Side-chain swaps in a minibinder against a Parasutterella FCD domain-containing protein

A phenylalanine flanked by valines and a methionine marks the binding site on this target, an FCD domain-containing protein from Parasutterella. Arginines and an asparagine lie at one end of this nonpolar patch, and a tyrosine and acidic residues at the other. The binder is a helical miniprotein of 88 residues.

Target sequence: MMNELSVIPFVIQRLTPAIQAPMRELVQDIRLYAEDPLKADALLMEFHLLMLHSCGNRVMKVFAGVVRTYFKSTKHLIKEKPKEFFEKRADLCEKLLASLKNKELNSAALILTEMIEVKDGQ

Starting binder: SKKEKELKELKEVVEEFYEALNEIKKLFKKGKIDEEDKEAFKFIIKVAKKAIEEFKKKKYDKEQLKMRDEIIDVLNEIKDYLIKQSKN

Modelled complex:
């Protein structure tokens, strides 16, 4: 838990209004397109990639490629997910962005962990 | 077929994960590891552990299971490499 928090301060430090605005738009778009699983999932992927890139760390940028590949590999699981699945994911993204904006490190770490688990469930 | 597309995608995941491992190794062969890099390792190690657990839970047919196991193997290699580097 404590070790997971250490990269989040770099995201918080580098989270500018210029980055926050497109992240908020992505959350809104995920909700708007929640009935289109492939599109909603691609928007969700873009939210995570934008966050990872905003930290400015070279290792995290390589890890962004792993995240992209993970989303690609789970497309067959996503096609059958209901609207509610994507609305829940958008809610998690919104909470994550709020936690980062408010510098709530523990909350941000828990939400990130939950997002990984939820994609394969339900 | 849908089954062939899914298998091809899993093979691509294995390849992409090995490429990511190689890129991570290149980063530390050419440059020094700073404290920000070490903190990123800890985060990625945690996520890799979680991803391994999620791939173990998934139901796959016989052919896909072989690729699933390869994905888990490369994720373990990434995790183990970063653990080793984070101790230095």

Every structure and outcome here is computed by prediction, and none is measured. In the starting model, the binder's first helix runs along target V62, V66 and T69, while its second covers target V59, M60 and the phenylalanine, F63. Each mutant carries one swap in the binder and is compared with the parent sequence, meaning the best design up to that point.

Mutant 1. A20K replaces a first-helix alanine that only grazes target V62 and V66. Predicted binding is greatly improved, and the swap enters the parent sequence. The lysine lies against target G65 and V66. It forms no salt bridge, so the gain probably comes from its long hydrocarbon stem covering surface that glycine leaves open and alanine cannot reach.

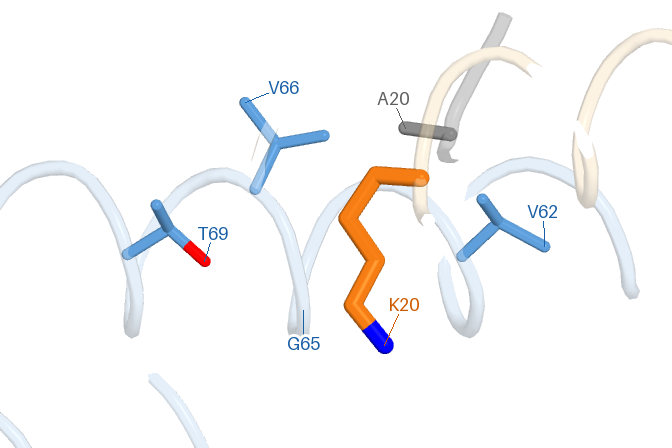
A20K beside target V62, G65, V66 and T69, with the old side chain gray, the new one orange and target residues blue. In every panel, a dashed line is a polar contact in that particular model; some don't hold up in repeat predictions, and the text doesn't count them.

Mutant 2. I44F puts an aromatic ring in place of the second-helix isoleucine resting on target F63. Predicted binding is essentially unchanged, and I44 stays. The ring reaches target V66 as well as F63. Elsewhere, binder E54 and F55 gain contacts while F43 and K46 lose some, so the changes may cancel.

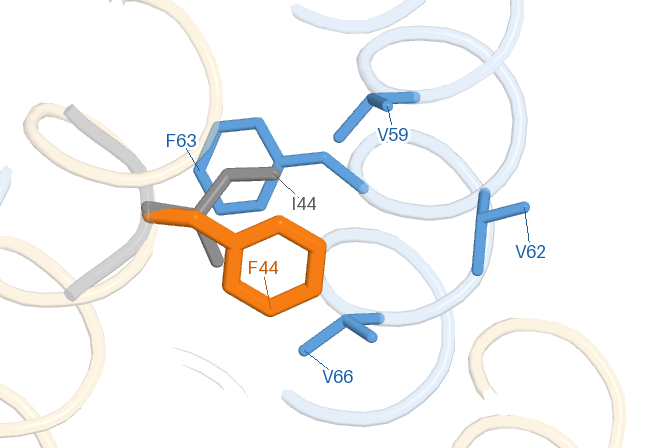
I44F with target V59, V62, F63 and V66.

Mutant 3. Y60E changes a binder loop tyrosine that brushes target H76 and L77. The swap is computed to be strongly unfavorable and is dropped. The mutant cannot be placed reliably on the target. Such light contacts do not explain so large a loss, though the ring may help support the binder's own fold.

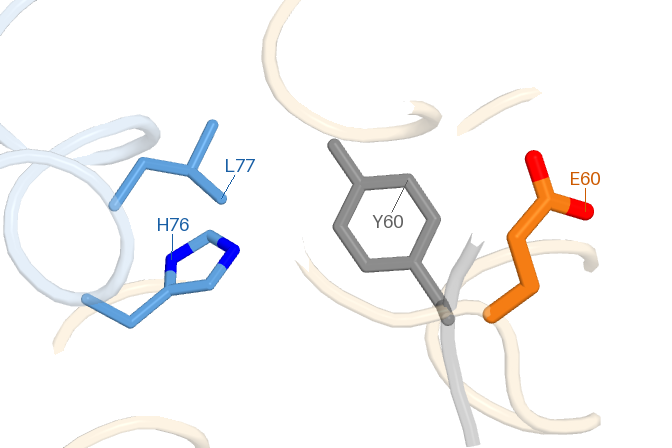
Y60E overlaid on the parent's pose, near target H76 and L77.

Mutant 4. I44Q gives an amide side chain to the binder position that sits against target F63. Predicted binding is sharply reduced, so the parent sequence keeps isoleucine. No dependable arrangement of the complex emerges. A likely cause is the cost of burying a polar group on a surface with little to offer in hydrogen bonds.

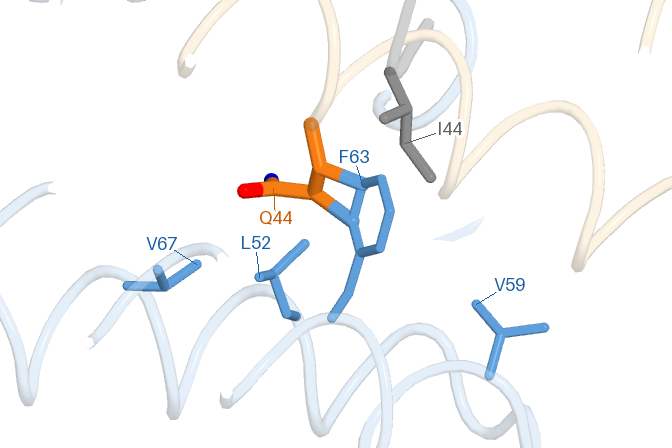
I44Q with target L52, V59, F63 and V67.

Mutant 5. D37L replaces a second-helix aspartate that hydrogen-bonds to target N57, forms a salt bridge with R58 and touches V59. This is computed to be highly unfavorable, and D37 stays. The binder's placement becomes uncertain. Leucine branches much as aspartate does but can make neither polar bond, which suggests that the carboxylate is what counts.

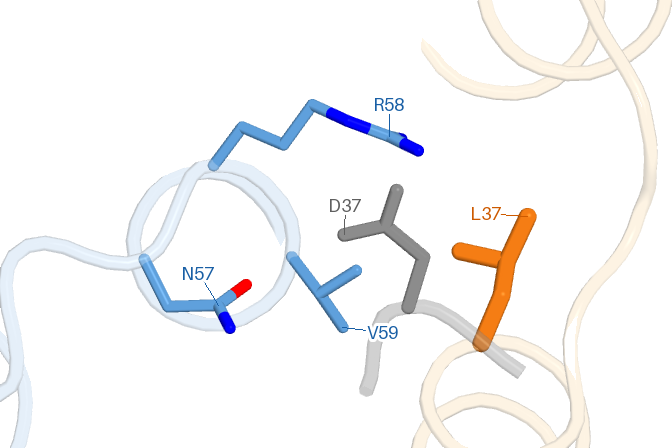
D37L with target N57, R58 and V59.

Mutant 6. E9Y exchanges a first-helix glutamate, salt-bridged to target K75, for tyrosine. Predicted binding is much reduced, and the swap is set aside. The model gives no trustworthy complex from which to read new contacts. Losing the charge pair may loosen this end of the helix, and the bulk of the ring could add to the cost.

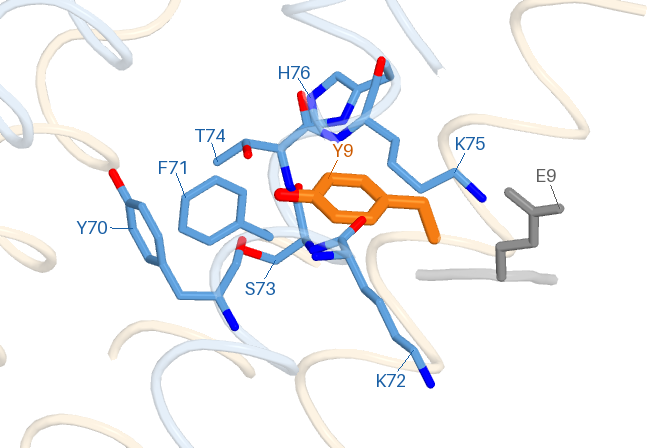
E9Y overlaid on the parent's pose, beside target Y70 through H76.

Mutant 7. E23D shortens a first-helix glutamate in slight contact with target V62. The swap is computed to be about neutral, leaving the parent sequence as it is. Aspartate meets that valine just as lightly, while binder K46 loses a salt bridge to target E4. Either acid seems to serve at this edge of the interface.

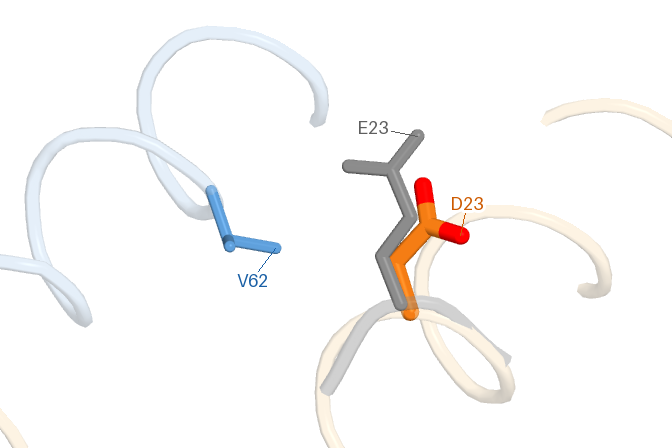
E23D next to target V62.

Mutant 8. E23F turns the same glutamate, at the fringe of target V62, into phenylalanine. Predicted binding is heavily reduced, and E23 is retained. The mutant has no well-defined position on the target. The small original contact does not account for this, but the position may need a hydrophilic side chain or lack room for a ring.

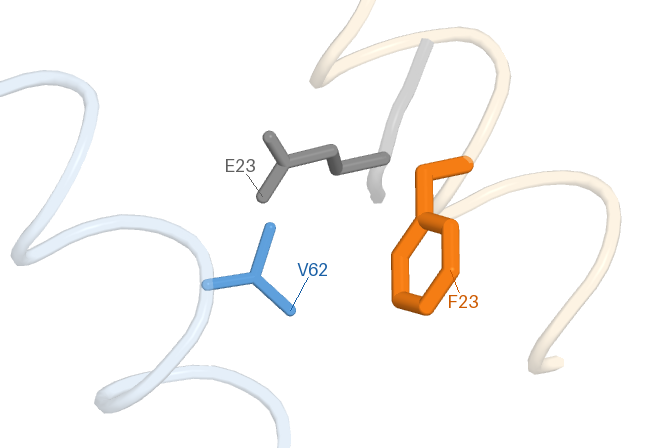
E23F next to target V62.

Mutant 9. I44Y places tyrosine where the binder's isoleucine meets target F63. The swap is computed to be very unfavorable and is not kept. The modelled complex is unreliable. Since phenylalanine is tolerated here, the added hydroxyl is the likely problem: like the glutamine amide, it would have to give up water to enter a nonpolar site.

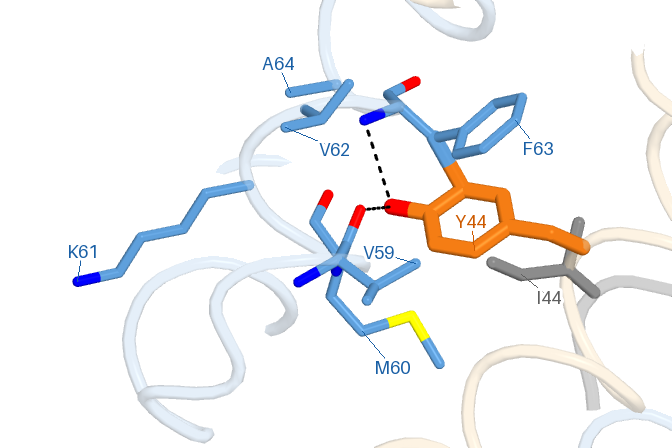
I44Y beside target V59 through A64.

Mutant 10. V47T alters a second-helix valine lying against target F63 and I116. Predicted binding is reduced, and valine stays. Threonine keeps the contact with target F63 but loses I116. The two side chains have nearly the same shape, so the loss probably reflects trading a methyl for a hydroxyl among hydrophobic neighbors.

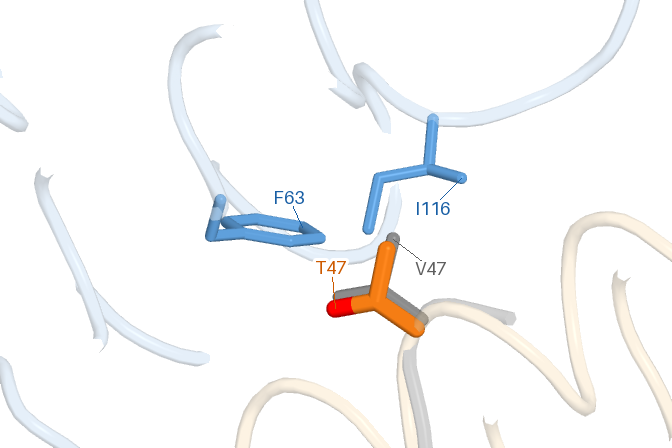
V47T with target F63 and I116.

Mutant 11. F43E substitutes glutamate for a second-helix phenylalanine nestled among target V7, M60, F63 and L112. Predicted binding is greatly reduced, and the parent sequence stands. Glutamate touches only target S6, while binder K46 parts from target E4 and binder V47 from target I116. The charged group apparently cannot occupy the hydrophobic pocket, and nearby packing loosens with it.

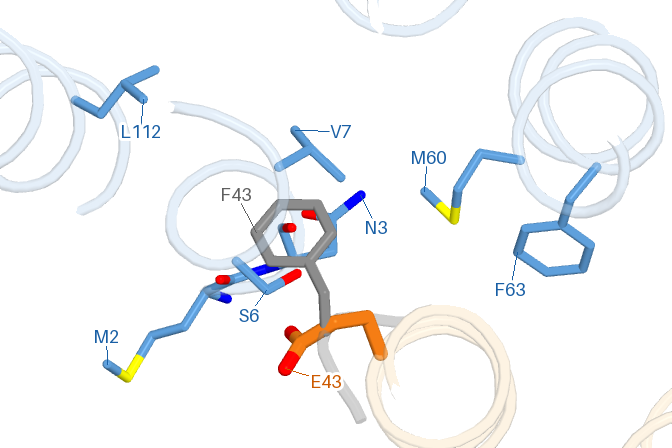
F43E with target residues including S6, V7, M60, F63 and L112.

Mutant 12. F28L trims a phenylalanine near the end of the first helix that has no consistent target contact in the parent's model. The swap is computed to be favorable and is carried forward with A20K. Leucine lightly meets target R58 and V59, and binder L27 gains a backbone hydrogen bond with that arginine. Binder D37 and A40 lose contact with target V59, and binder K46 loses its salt bridge to target E4. The smaller side chain may let the helix end settle more closely.

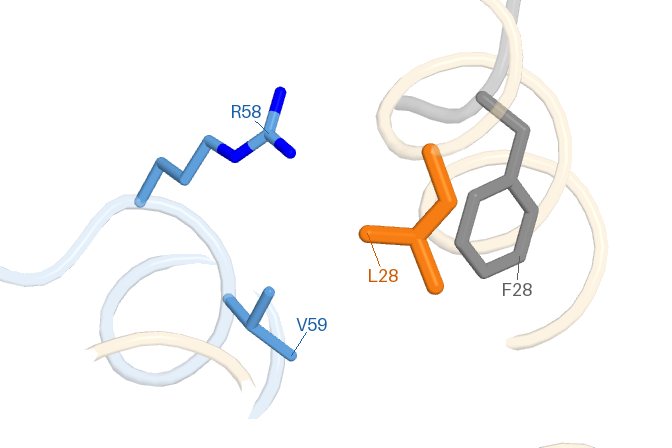
F28L with target R58 and V59.

Mutant 13. K42I replaces a second-helix lysine that leans on target L5. Predicted binding is severely reduced, so K42 remains. The model finds no convincing way to dock this mutant. The contact alone offers no explanation, since isoleucine should suit a leucine neighbor. The lysine's charge, reach or greater preference for helices may matter.

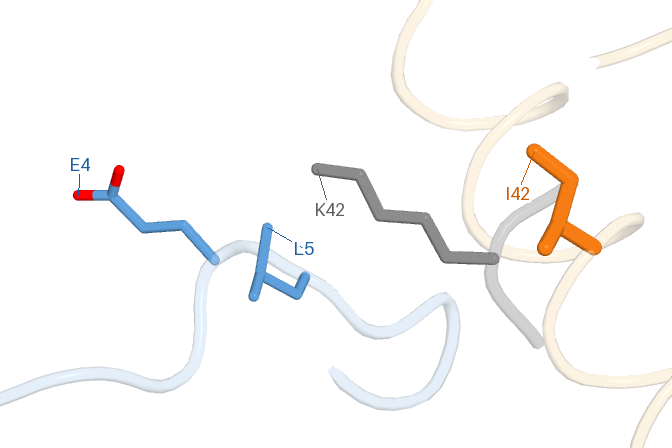
K42I overlaid on the parent's pose, near target E4 and L5.

Mutant 14. E6H changes a glutamate early in the first helix that rests against target H76. Predicted binding is about unchanged, and the swap is not adopted. The new histidine makes only glancing contact with target H76, which suggests that close packing at this spot contributes little.

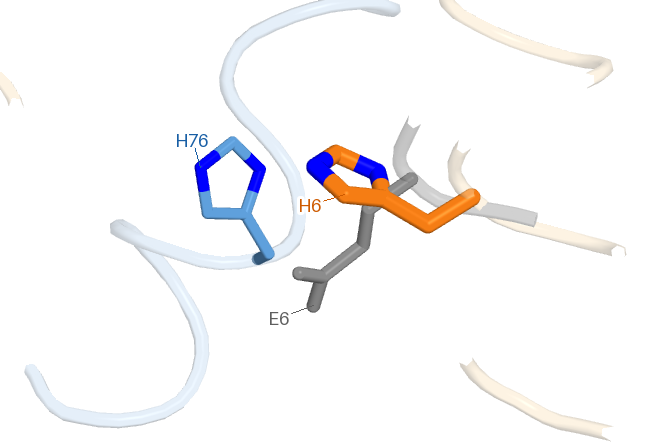
E6H next to target H76.

Mutant 15. K20T puts threonine in place of the binder lysine that now spans target V62, G65 and V66. This is computed to be unfavorable, and lysine is kept. Threonine meets both valines but misses the glycine. Alanine also falls short of it, supporting the inference that length is what this position rewards.

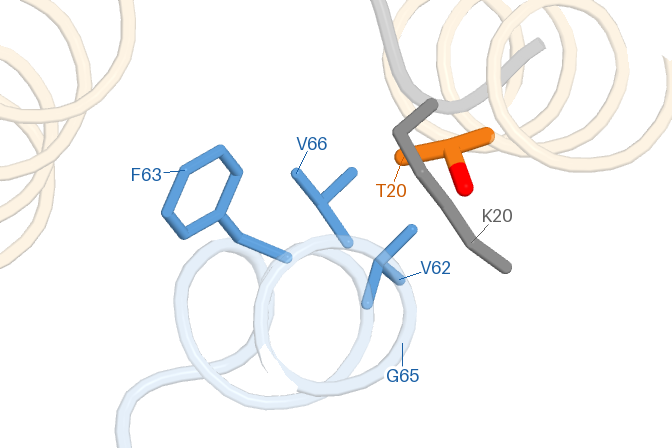
K20T with target V62, F63, G65 and V66.

Mutant 16. A51I enlarges a second-helix alanine that just reaches target I116. Predicted binding is improved, and the swap joins A20K and F28L in the parent sequence. Isoleucine fits against target Y70 and I116, probably filling a hydrophobic gap between them. Binder L28 and I44 also close on target V59, and binder E23 on target V62, while contacts with target S73 and L77 are lost.

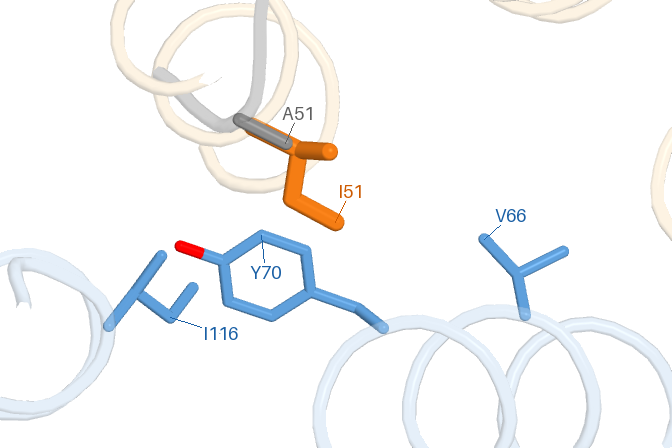
A51I with target V66, Y70 and I116.

Mutant 17. K58G removes the side chain of a binder loop lysine that skims target S73, T74 and L77. The swap is computed to be strongly unfavorable and is discarded. Glycine makes no lasting contact, and the binder shifts: its K5, E6 and E9 engage target H76 or L77, while its E16, F17 and K20 lose contacts with target T69 or G65. A more flexible loop may disturb how the helices sit.

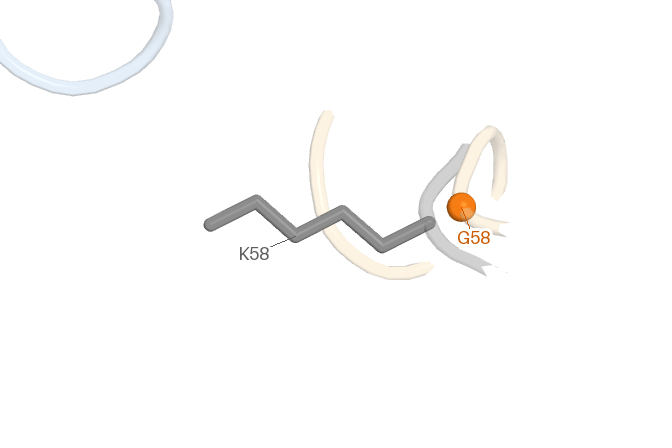
K58G with the parent binder overlaid on the mutant's pose and no target residue near enough to draw.

Mutant 18. A48I adds bulk to a second-helix alanine in marginal contact with target F63. Predicted binding is effectively unchanged, so A48 stays. Isoleucine meets the ring more fully, but binder I24 leaves target V59 and binder K57 loses its salt bridge to target E117. These losses may offset the added packing.

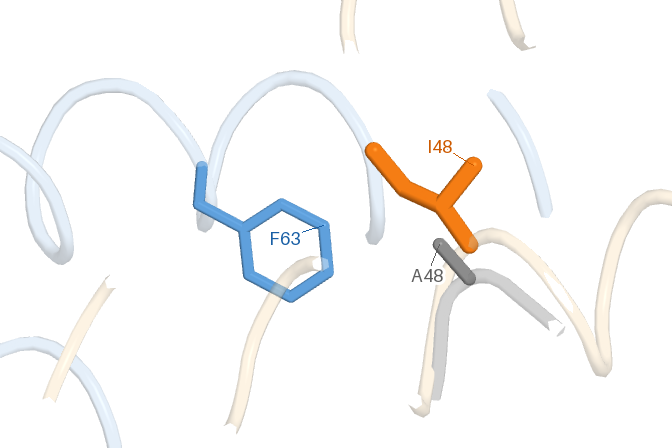
A48I next to target F63.

Mutant 19. E36D shortens a second-helix glutamate that lies on target F10 and pairs with target R14. The swap is computed to be roughly neutral, and E36 is kept. Aspartate preserves the salt bridge and trades the ring contact for a backbone hydrogen bond with target N57. Charge appears to matter more than length here.

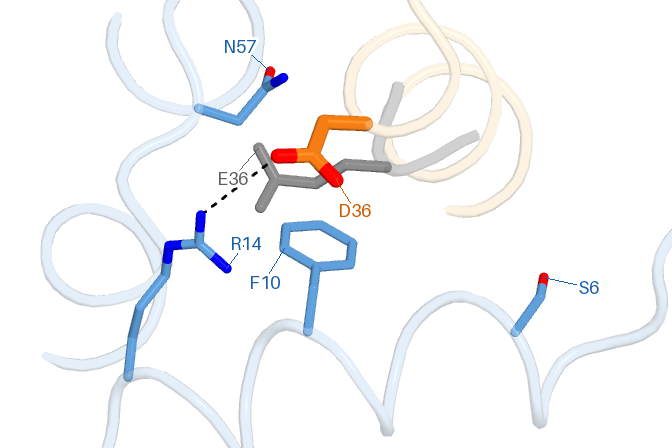
E36D with target S6, F10, R14 and N57.

The best design overall carries A20K, F28L and A51I. Its interface is modelled with confidence, and its predicted binding is greatly improved over the start.

Final binder: SKKEKELKELKEVVEEFYEKLNEIKKLLKKGKIDEEDKEAFKFIIKVAKKIIEEFKKKKYDKEQLKMRDEIIDVLNEIKDYLIKQSKN

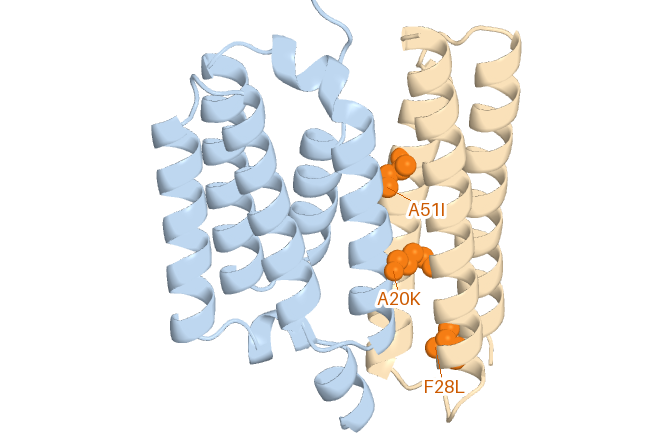
The whole final complex, with the target pale blue, the binder pale orange and side chains that differ from the start as orange spheres.

The predictions favor a binder whose second helix presents an unbroken nonpolar face to target M60, F63, Y70, L112 and I116. On the binder, that means phenylalanine at 43, isoleucine or phenylalanine at 44, valine at 47 and isoleucine in preference to alanine at 51. Extra bulk seems useful where it bridges a gap, as at 51, but brings no net gain beside target F63 at 44 or 48. On the first helix, the models prefer a long side chain such as lysine at 20, reaching over target G65, and leucine over phenylalanine at 28.

Around that core, the predictions favor acids facing the target's basic residues: binder D37 at target N57 and R58, binder E9 near target K75, and either acid at binder position 36 for target R14. They argue against polar groups at binder positions 43, 44 and 47, even a single hydroxyl at the latter two. They also argue against trading the binder's charged residues at 9, 23, 37 and 42 for hydrophobic or aromatic ones. Binder K58 and Y60 are best retained, because although these loop residues make little contact with the target, the swap tried at each greatly reduces predicted binding.